Side-chain substitutions in a nanobody against a CopG-like protein

The target is a CopG-like ribbon-helix-helix domain-containing protein from Cyanobacteriota.

Target sequence: MHELDGRGGTIGETSNRLQGMSDSERISVVLPTQAKKELEKLCDLEKRSISNFVYLLIQEAIDRAKASGKLKSTDI

Starting nanobody, numbered sequentially along the chain: QVQLQESGGGTVQPGGSLKLSCSAAPEYYYNLNRMGWFRQAPGQEREFVAGIYLVTVITYYADSVKGRFTISRDNAMNAVYLQMNSVKAEDTAVYYCAASRDSGSGSGIESYDYWGQGTQVTVSS

Structure prediction before any mutation:
Amino acid sequence: MHELDGRGGTIGETSNRLQGMSDSERISVVLPTQAKKELEKLCDLEKRSISNFVYLLIQEAIDRAKASGKLKSTDI
Amino acid sequence: QVQLQESGGGTVQPGGSLKLSCSAAPEYYYNLNRMGWFRQAPGQEREFVAGIYLVTVITYYADSVKGRFTISRDNAMNAVYLQMNSVKAEDTAVYYCAASRDSGSGSGIESYDYWGQGTQVTVSS
């Protein structure tokens, strides 16, 4: 992984394609009722919203997959 | 804008221990994806030391410190720590705390957006 933040490009960089936040997309996940209740409790303990918690979990999973070579690093 | 506050640097004898701390204001800490430590000795490039994902608490280390250093987080203090054990002369460096708000690419020094001012660690006989 290596990422240059901010888009827009910086001139002369090898970098990345970030298109900005206007290109976000949504997903939906159906959970068993008990799992959702436990997720709510966990988020409360961590002082995080459900959206923030799940978003960061997904980002961490992606980062780890890149670090292990399952996915290509951010060299797009 | 995230401001990172490092502390805990100082002089330690070879084989000794030292604990570094890095904190952020609570309104920024809970939006950080990961934090970590880098170090830079005079005349050297800044190198990765240890990192932690703040939600899963998964840690990872440079080979040169694996087994001797431990990174951890403390949500109550909005902080991460680097416990340095069995220190060696080659651990002498300025240690920088670093953080990122999203994964972006998840690699290397370029994936960290925010940096502390650094704290000196000196290992001397």
């Amino acid at each position: 992984m290596h990422e240059l933040d901010g888009r827009g490009g910086t001139i002369g960089e090898t970098s990345n394609r970030l298109q900005g936040m206007s290109d976000s997309e949504r997903i939906s996940v159906v959970l068993p009722t008990q799992a959702k209740k436990e997720l709510e409790k966990l988020c409360d303990l961590e002082k995080r919203s459900i959206s923030n918690f799940v978003y960061l979990l997904i980002q961490e999973a992606i980062d780890r997959a890149k670090a292990s070579g399952k996915l290509k690093s951010t060299d797009i | 804008q995230v401001q990172l506050q490092e502390s805990g640097g100082g002089t330690v004898q070879p084989g000794g221990s030292l604990k570094l701390s890095c904190s952020a204001a609570p309104e920024y800490y809970y939006n950080l994806n990961r934090m970590g430590w880098f170090r830079q000795a005079p005349g050297q490039e800044r190198e990765f030391v240890a990192g932690i994902y703040l939600v899963t608490v998964i840690t990872y280390y440079a080979d040169s410190v694996k087994g001797r250093f431990t990174i951890s987080r403390d949500n109550a203090m909005n902080a991460v720590y680097l416990q340095m054990n069995s220190v060696k002369a080659e651990d002498t460096a300025v240690y920088y705390c670093a953080a990122s708000r999203d994964s972006g690419s998840g690699s290397g020094i370029e994936s960290y957006d925010y940096w502390g001012q650094g704290t000196q660690v000196t290992v001397s006989s």

All structures and outcomes described here come from computation, and none has been measured by experiment.

In the first trial, Y30->F in the binder's CDR1 is predicted to improve binding. Like the tyrosine, the phenylalanine rests against target K47 and R48 and makes a backbone hydrogen bond to R48, but the binder shifts and this backbone now reaches target N52 as well. The ring seems sufficient for packing along the long lysine and arginine side chains, with no need for the hydroxyl. F30 is carried forward, and each trial starts from and is compared with the best design so far.

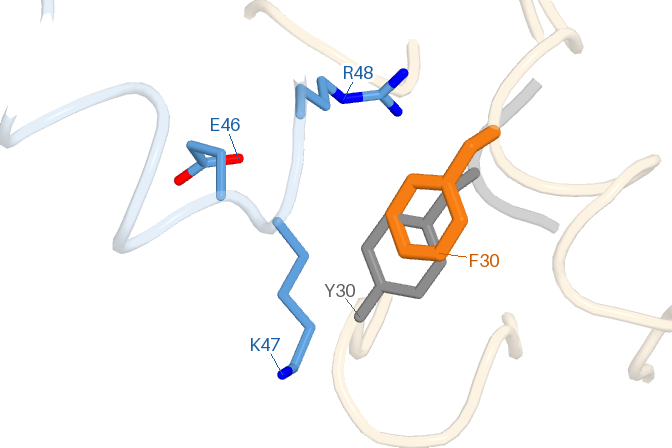
Y30->F beside target E46, K47 and R48, with the old side chain in gray, the new one in orange and the target's residues in blue. These views use one predicted model apiece and draw its polar contacts as dashes; the discussion ignores those that don't recur across predictions.

The next trial pairs F30->E with S103->H in CDR3, and the computed consequence is a large loss of binding. Beforehand, binder F30 lies on target K47 and R48, while binder S103 packs against and hydrogen-bonds to target Q59. The variant cannot be placed reliably on the target, so its contacts are unknown and neither substitution can be singled out. Both are discarded.

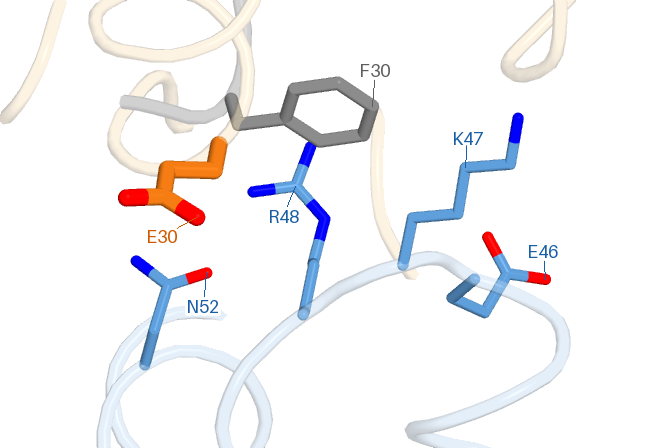
F30->E with target E46, K47, R48 and N52.

Together, T56->I and I58->R in CDR2 are expected to make the nanobody bind far worse. Binder T56 hydrogen-bonds to target E60 through backbone and side chain, and binder I58 leans on target R64. No dependable complex emerges for the variant. Isoleucine lacks the hydroxyl that suits a carboxylate, and arginine would bring positive charge toward R64, so either could be responsible.

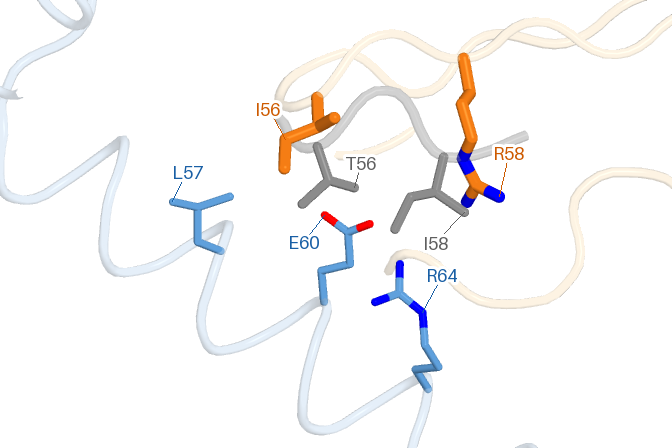
T56->I and I58->R with target L57, E60 and R64.

For N33->R in CDR1, the prediction is weaker binding than in the best design so far. The asparagine hydrogen-bonds to target D63, whereas the arginine lies on target L56, close to the like charge of target R48. The binder moves, and although its V55 gains packing on target E60, its F30 loses the bond to target N52. Target D63 also loses its salt bridge with binder R34 and its packing with binder Y53. Repulsion and the loosened hold on D63 plausibly explain the decline.

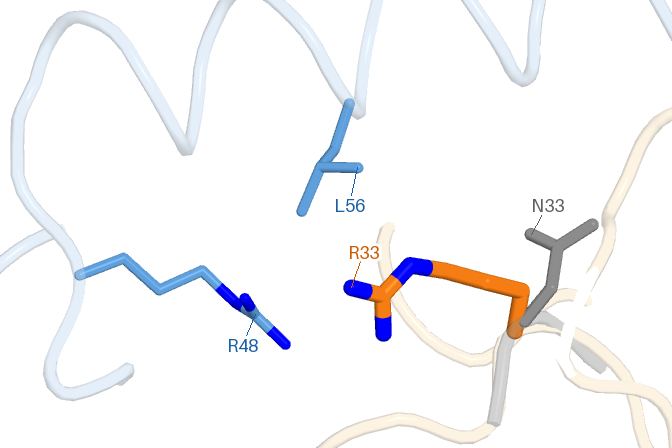
N33->R with target R48 and L56, the old binder superimposed on the new pose.

Once L54->F is introduced in CDR2, the nanobody becomes a much weaker binder in the model. The leucine only grazes target R48 and E60, and the phenylalanine variant has no trustworthy placement. Such light contacts do not explain so large an effect.

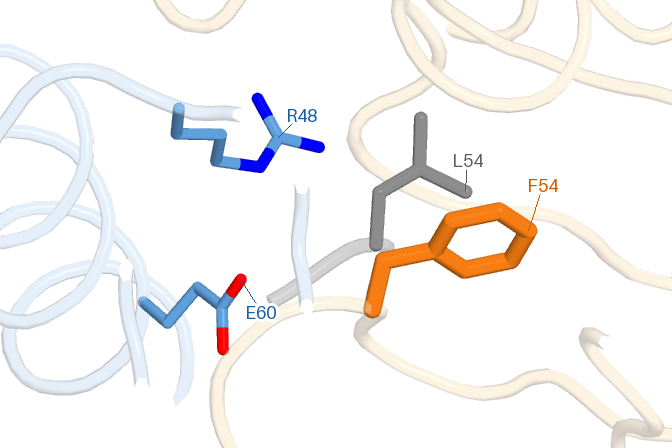
L54->F with target R48 and E60.

The predicted effect of combining N33->I with L54->Y is that binding gets weaker. Binder position 33 trades its hydrogen bond to target D63 for packing on target Q59 and E60, and binder Y54 makes a backbone hydrogen bond to E60. In the altered pose, binder N31 and Y53 gain hydrogen bonds to target N52 and D63, respectively. Binder F30, however, loses its packing on target K47 and R48 and its bond to N52, which may outweigh these gains.

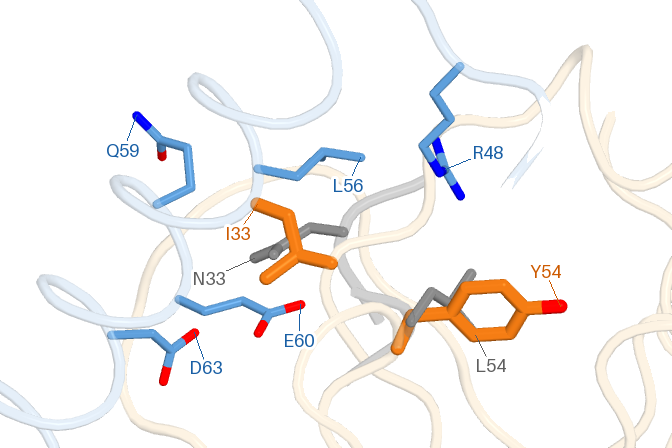
N33->I and L54->Y with target R48, L56, Q59, E60 and D63.

L54->A appears, by computation, to impair binding. It shortens a side chain that merely brushes target R48 and E60, yet the binder's position becomes uncertain. Since both a smaller and a larger residue fare worse, leucine may help to shape CDR2 for its neighbours.

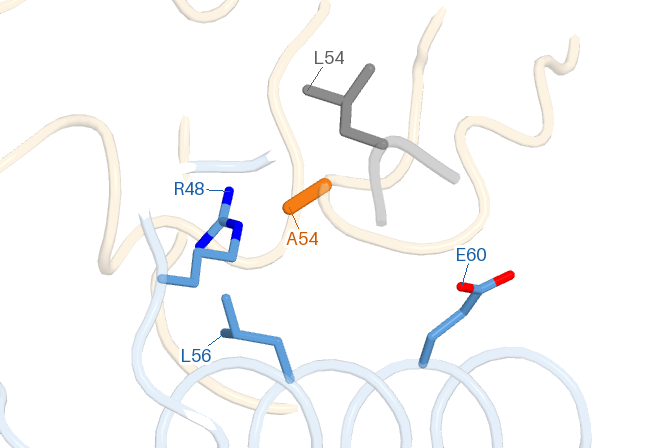
L54->A with target R48, L56 and E60.

For N31->S in CDR1, the modelled consequence for complex formation is essentially no difference. The asparagine is in marginal contact with target N52 and L56, and the serine with L56 alone, so little seems to be at stake. The binder keeps N31.

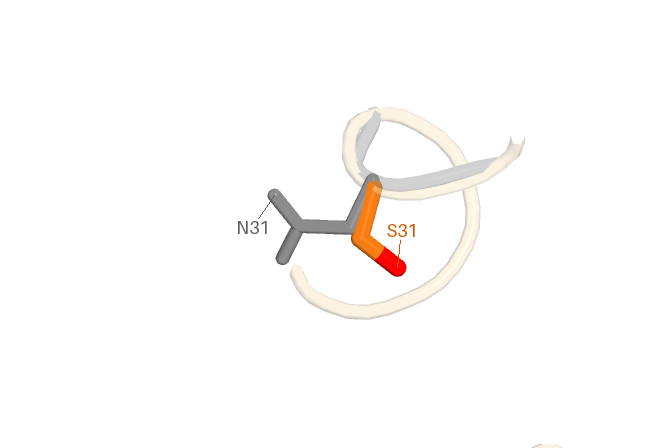
N31->S, with the old binder superimposed on the new pose and no target residue near enough to draw.

F30->H is predicted to make the nanobody bind worse. Phenylalanine's packing on target K47 and R48 gives way to a complex too uncertain to interpret. Histidine is also aromatic, but its smaller, more polar ring may be a poorer partner for the hydrocarbon stems of those residues.

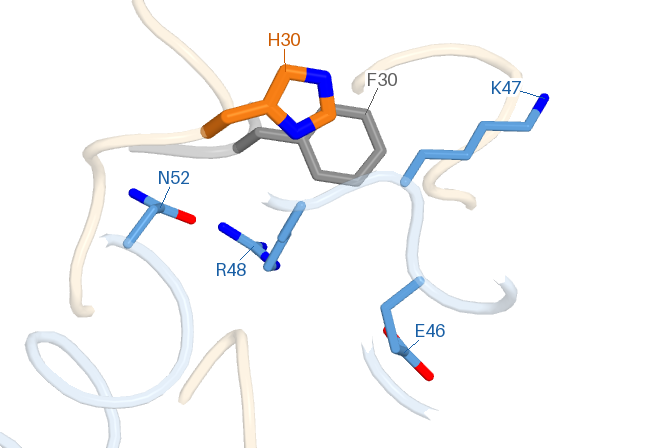
F30->H with target E46, K47, R48 and N52.

With V55->H in CDR2, computed binding is greatly weakened relative to the best design so far. The valine nestles among target R48, F53, L56 and L57 while its backbone hydrogen-bonds to target E60. The variant finds no convincing pose, probably because this largely hydrophobic patch suits a compact nonpolar group better than a polar ring.

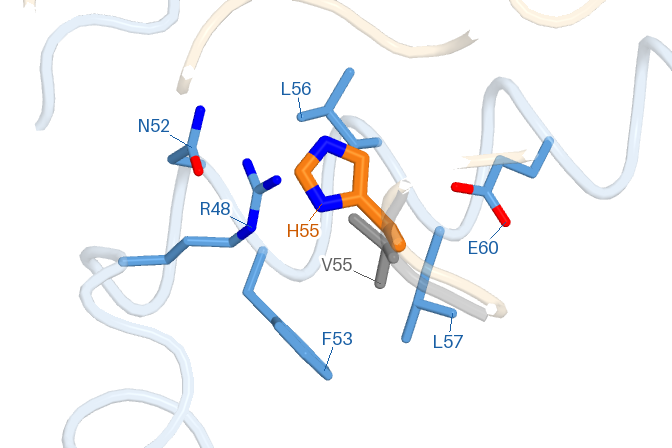
V55->H with target R48, F53, L56, L57 and E60, the variant overlaid on the earlier design's pose.

Once F30->I is made, the nanobody is expected to be a weaker binder. Its placement is unreliable, so nothing can be seen to replace the ring on target K47 and R48. Hydrophobicity alone seems insufficient here, and the broad, flat face shared by phenylalanine and tyrosine may be what matters.

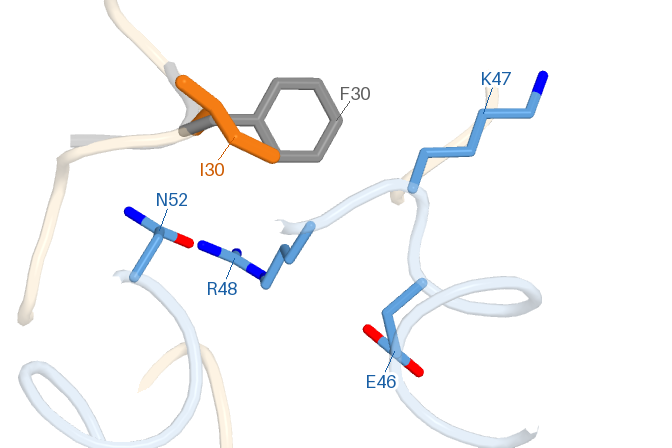
F30->I with target E46, K47, R48 and N52.

The modelled effect of V55->Q is that binding gets much weaker. Valine's fit against target F53, L56 and L57 is succeeded by no well-defined complex. Glutamine is more flexible than histidine but likewise longer and more polar than valine, which supports the same reading of this patch.

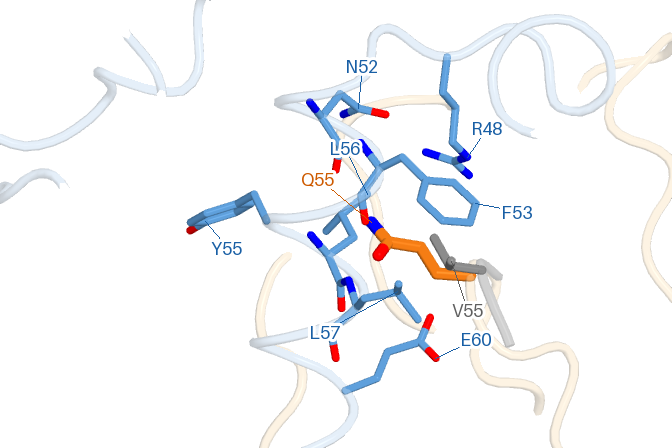
V55->Q with target R48, F53, L56, L57 and E60, the variant overlaid on the earlier design's pose.

F30->Q, together with G104->R in CDR3, is predicted to impair binding. The pair removes the ring that lies on target K47 and R48 and adds a long, charged side chain where glycine just reaches target T74. The new contacts cannot be established. Loss of the ring would fit the earlier trials, but the share due to the arginine is unknown.

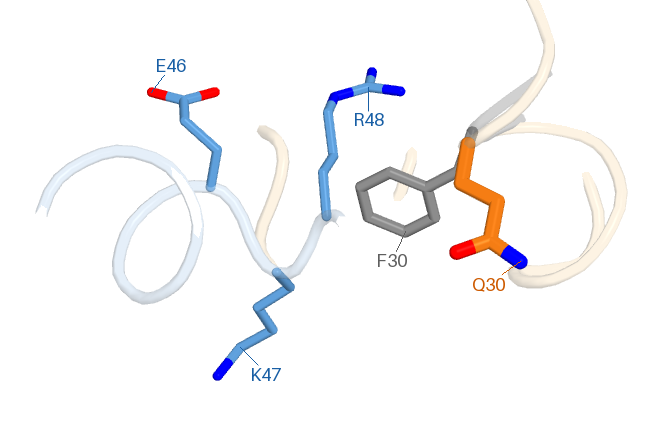
F30->Q with target E46, K47 and R48.

The next trial makes S100->V in CDR3, and the computed consequence is a gain in binding. Neither serine nor valine keeps up a contact with the target, so the contacts offer no explanation, although a β-branched residue might steady the loop. V100 joins F30 in the best design so far.

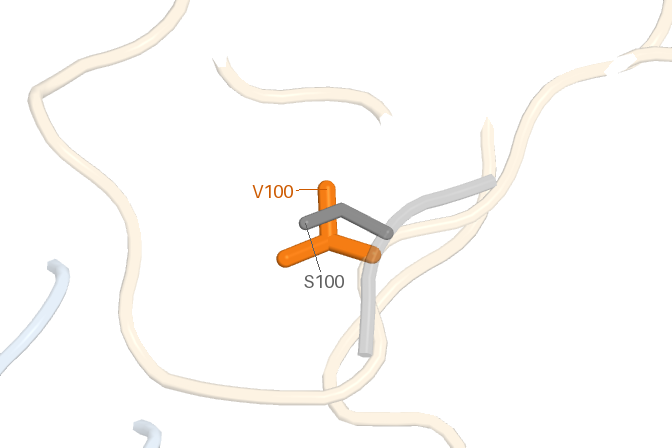
S100->V, with no target residue near enough to draw.

N33->L in CDR1 and D102->G in CDR3 are together predicted to make the nanobody bind far better. In the best design so far, binder N33 now rests on target E60, and leucine extends this packing across target Q59, E60 and D63. Binder D102 hydrogen-bonds to target Y55, whereas the glycine bonds through its backbone to Q59. The pose changes, and binder S103 gives up its hydrogen bonds to Q59 and its packing on target I62. Leucine may cover the nonpolar parts of these polar helix residues while glycine frees the backbone to approach, but the trial does not separate their contributions. Both are carried forward.

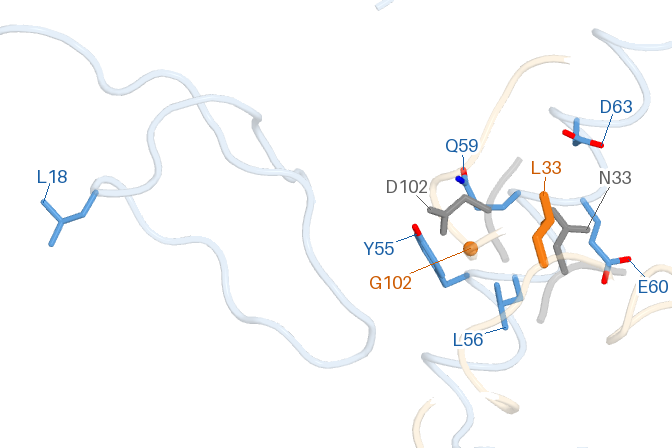
N33->L and D102->G with target L18, Y55, L56, Q59, E60 and D63.

For V55->K, the prediction is greatly weakened binding. Lysine keeps valine's contacts with target F53, L56, L57 and E60, but leaves target R48 and forms a salt bridge with target E46. As the binder shifts, its F30 gains packing on E46 and loses the bond to target N52. Hydrogen bonds from binder N75 to the E46 backbone and from binder G102 to target Q59 also disappear. A new salt bridge apparently cannot repay the disturbance of fitting a long, charged side chain into valine's place.

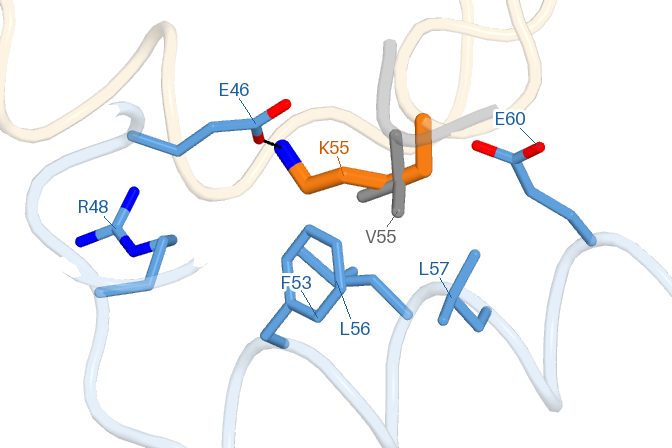
V55->K with target E46, R48, F53, L56, L57 and E60.

Once L32->H and L33->F are introduced in CDR1, the modelled binding becomes far weaker. Binder position 32 only skims target L56 with either residue, but F33 makes no lasting contact where leucine covers target Q59, E60 and D63. The binder also moves, parting its V55 from target R48 and breaking the bond from its G102 to Q59.

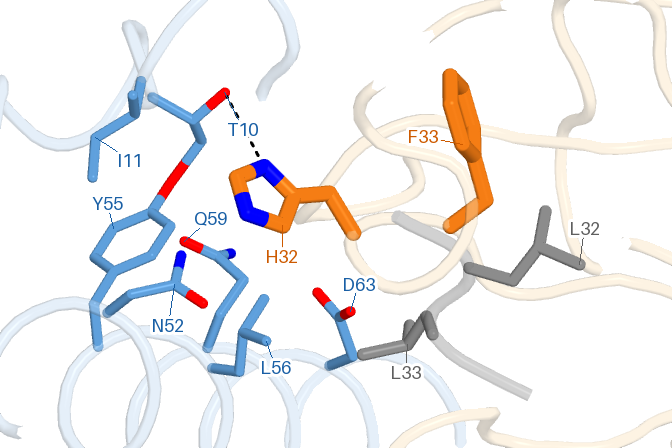
L32->H and L33->F with target residues including N52, Y55, L56, Q59 and D63.

The expected effect of L33->F alone is that binding gets much weaker. Leucine's packing on target Q59, E60 and D63 is replaced by no credible arrangement. The phenylalanine is thus enough for a large loss without a change at binder position 32, perhaps because its rigid ring is too bulky to lie against this helix.

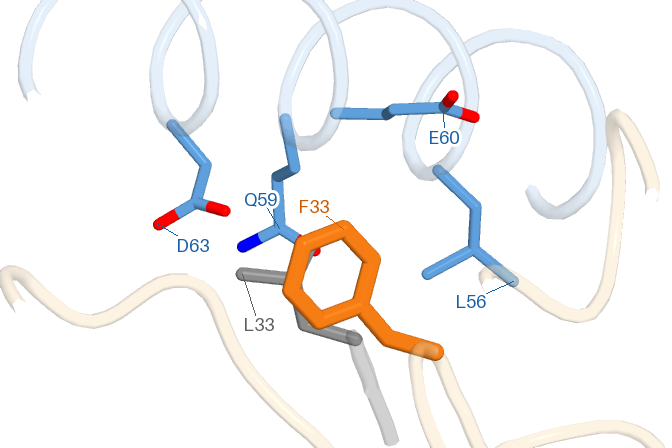
L33->F with target L56, Q59, E60 and D63.

N31->H with L54->Y appears in the calculations to impair binding severely. The pose shifts, yet binder position 31 still grazes target N52 and L56, and position 54 retains the backbone hydrogen bond to target E60 that leucine makes by this stage. These contacts do not account for the loss, though it agrees with the other replacements of binder L54.

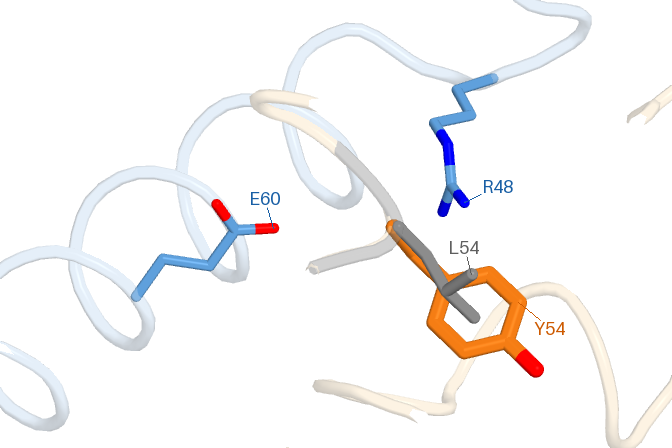
L54->Y with target R48 and E60, the old binder superimposed on the new pose.

The best design overall carries Y30->F, N33->L, S100->V and D102->G. It is predicted to bind far better than the starting nanobody, and its interface is modelled with confidence.

Final sequence: QVQLQESGGGTVQPGGSLKLSCSAAPEYYFNLLRMGWFRQAPGQEREFVAGIYLVTVITYYADSVKGRFTISRDNAMNAVYLQMNSVKAEDTAVYYCAAVRGSGSGSGIESYDYWGQGTQVTVSS

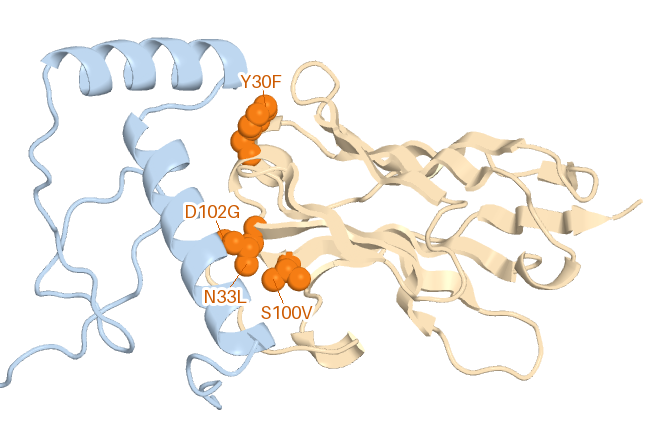
The whole final complex, with the target in pale blue, the binder in pale orange and the side chains that differ from the start as orange spheres.

The predictions favor a binder that lays well-fitted nonpolar side chains against this target, even where its residues are charged. Binder position 30 does best with phenylalanine on target K47 and R48, and position 55 with a compact valine among target R48, F53, L56 and L57. Leucine at binder position 33, across target Q59, E60 and D63, is favored in combination with glycine at 102. Leucine at 54 and valine at 100 are also preferred, possibly for their influence on loop shape.

Around these positions, the favored design holds target E60 through the backbone of binder residues 54 to 56 and the hydroxyl of T56. It engages target D63 through binder R34 and Y53, target E46 through binder R73 and N75, and target R64 through packing by binder Y53 and I58, although none of these surrounding side chains is tested alone. The predictions argue against longer polar or charged residues at binder position 55, arginine or phenylalanine at 33, alanine or an aromatic ring at 54, and loss of the six-membered ring at 30. They also suggest judging any new hydrogen bond or salt bridge by what it displaces elsewhere in the interface.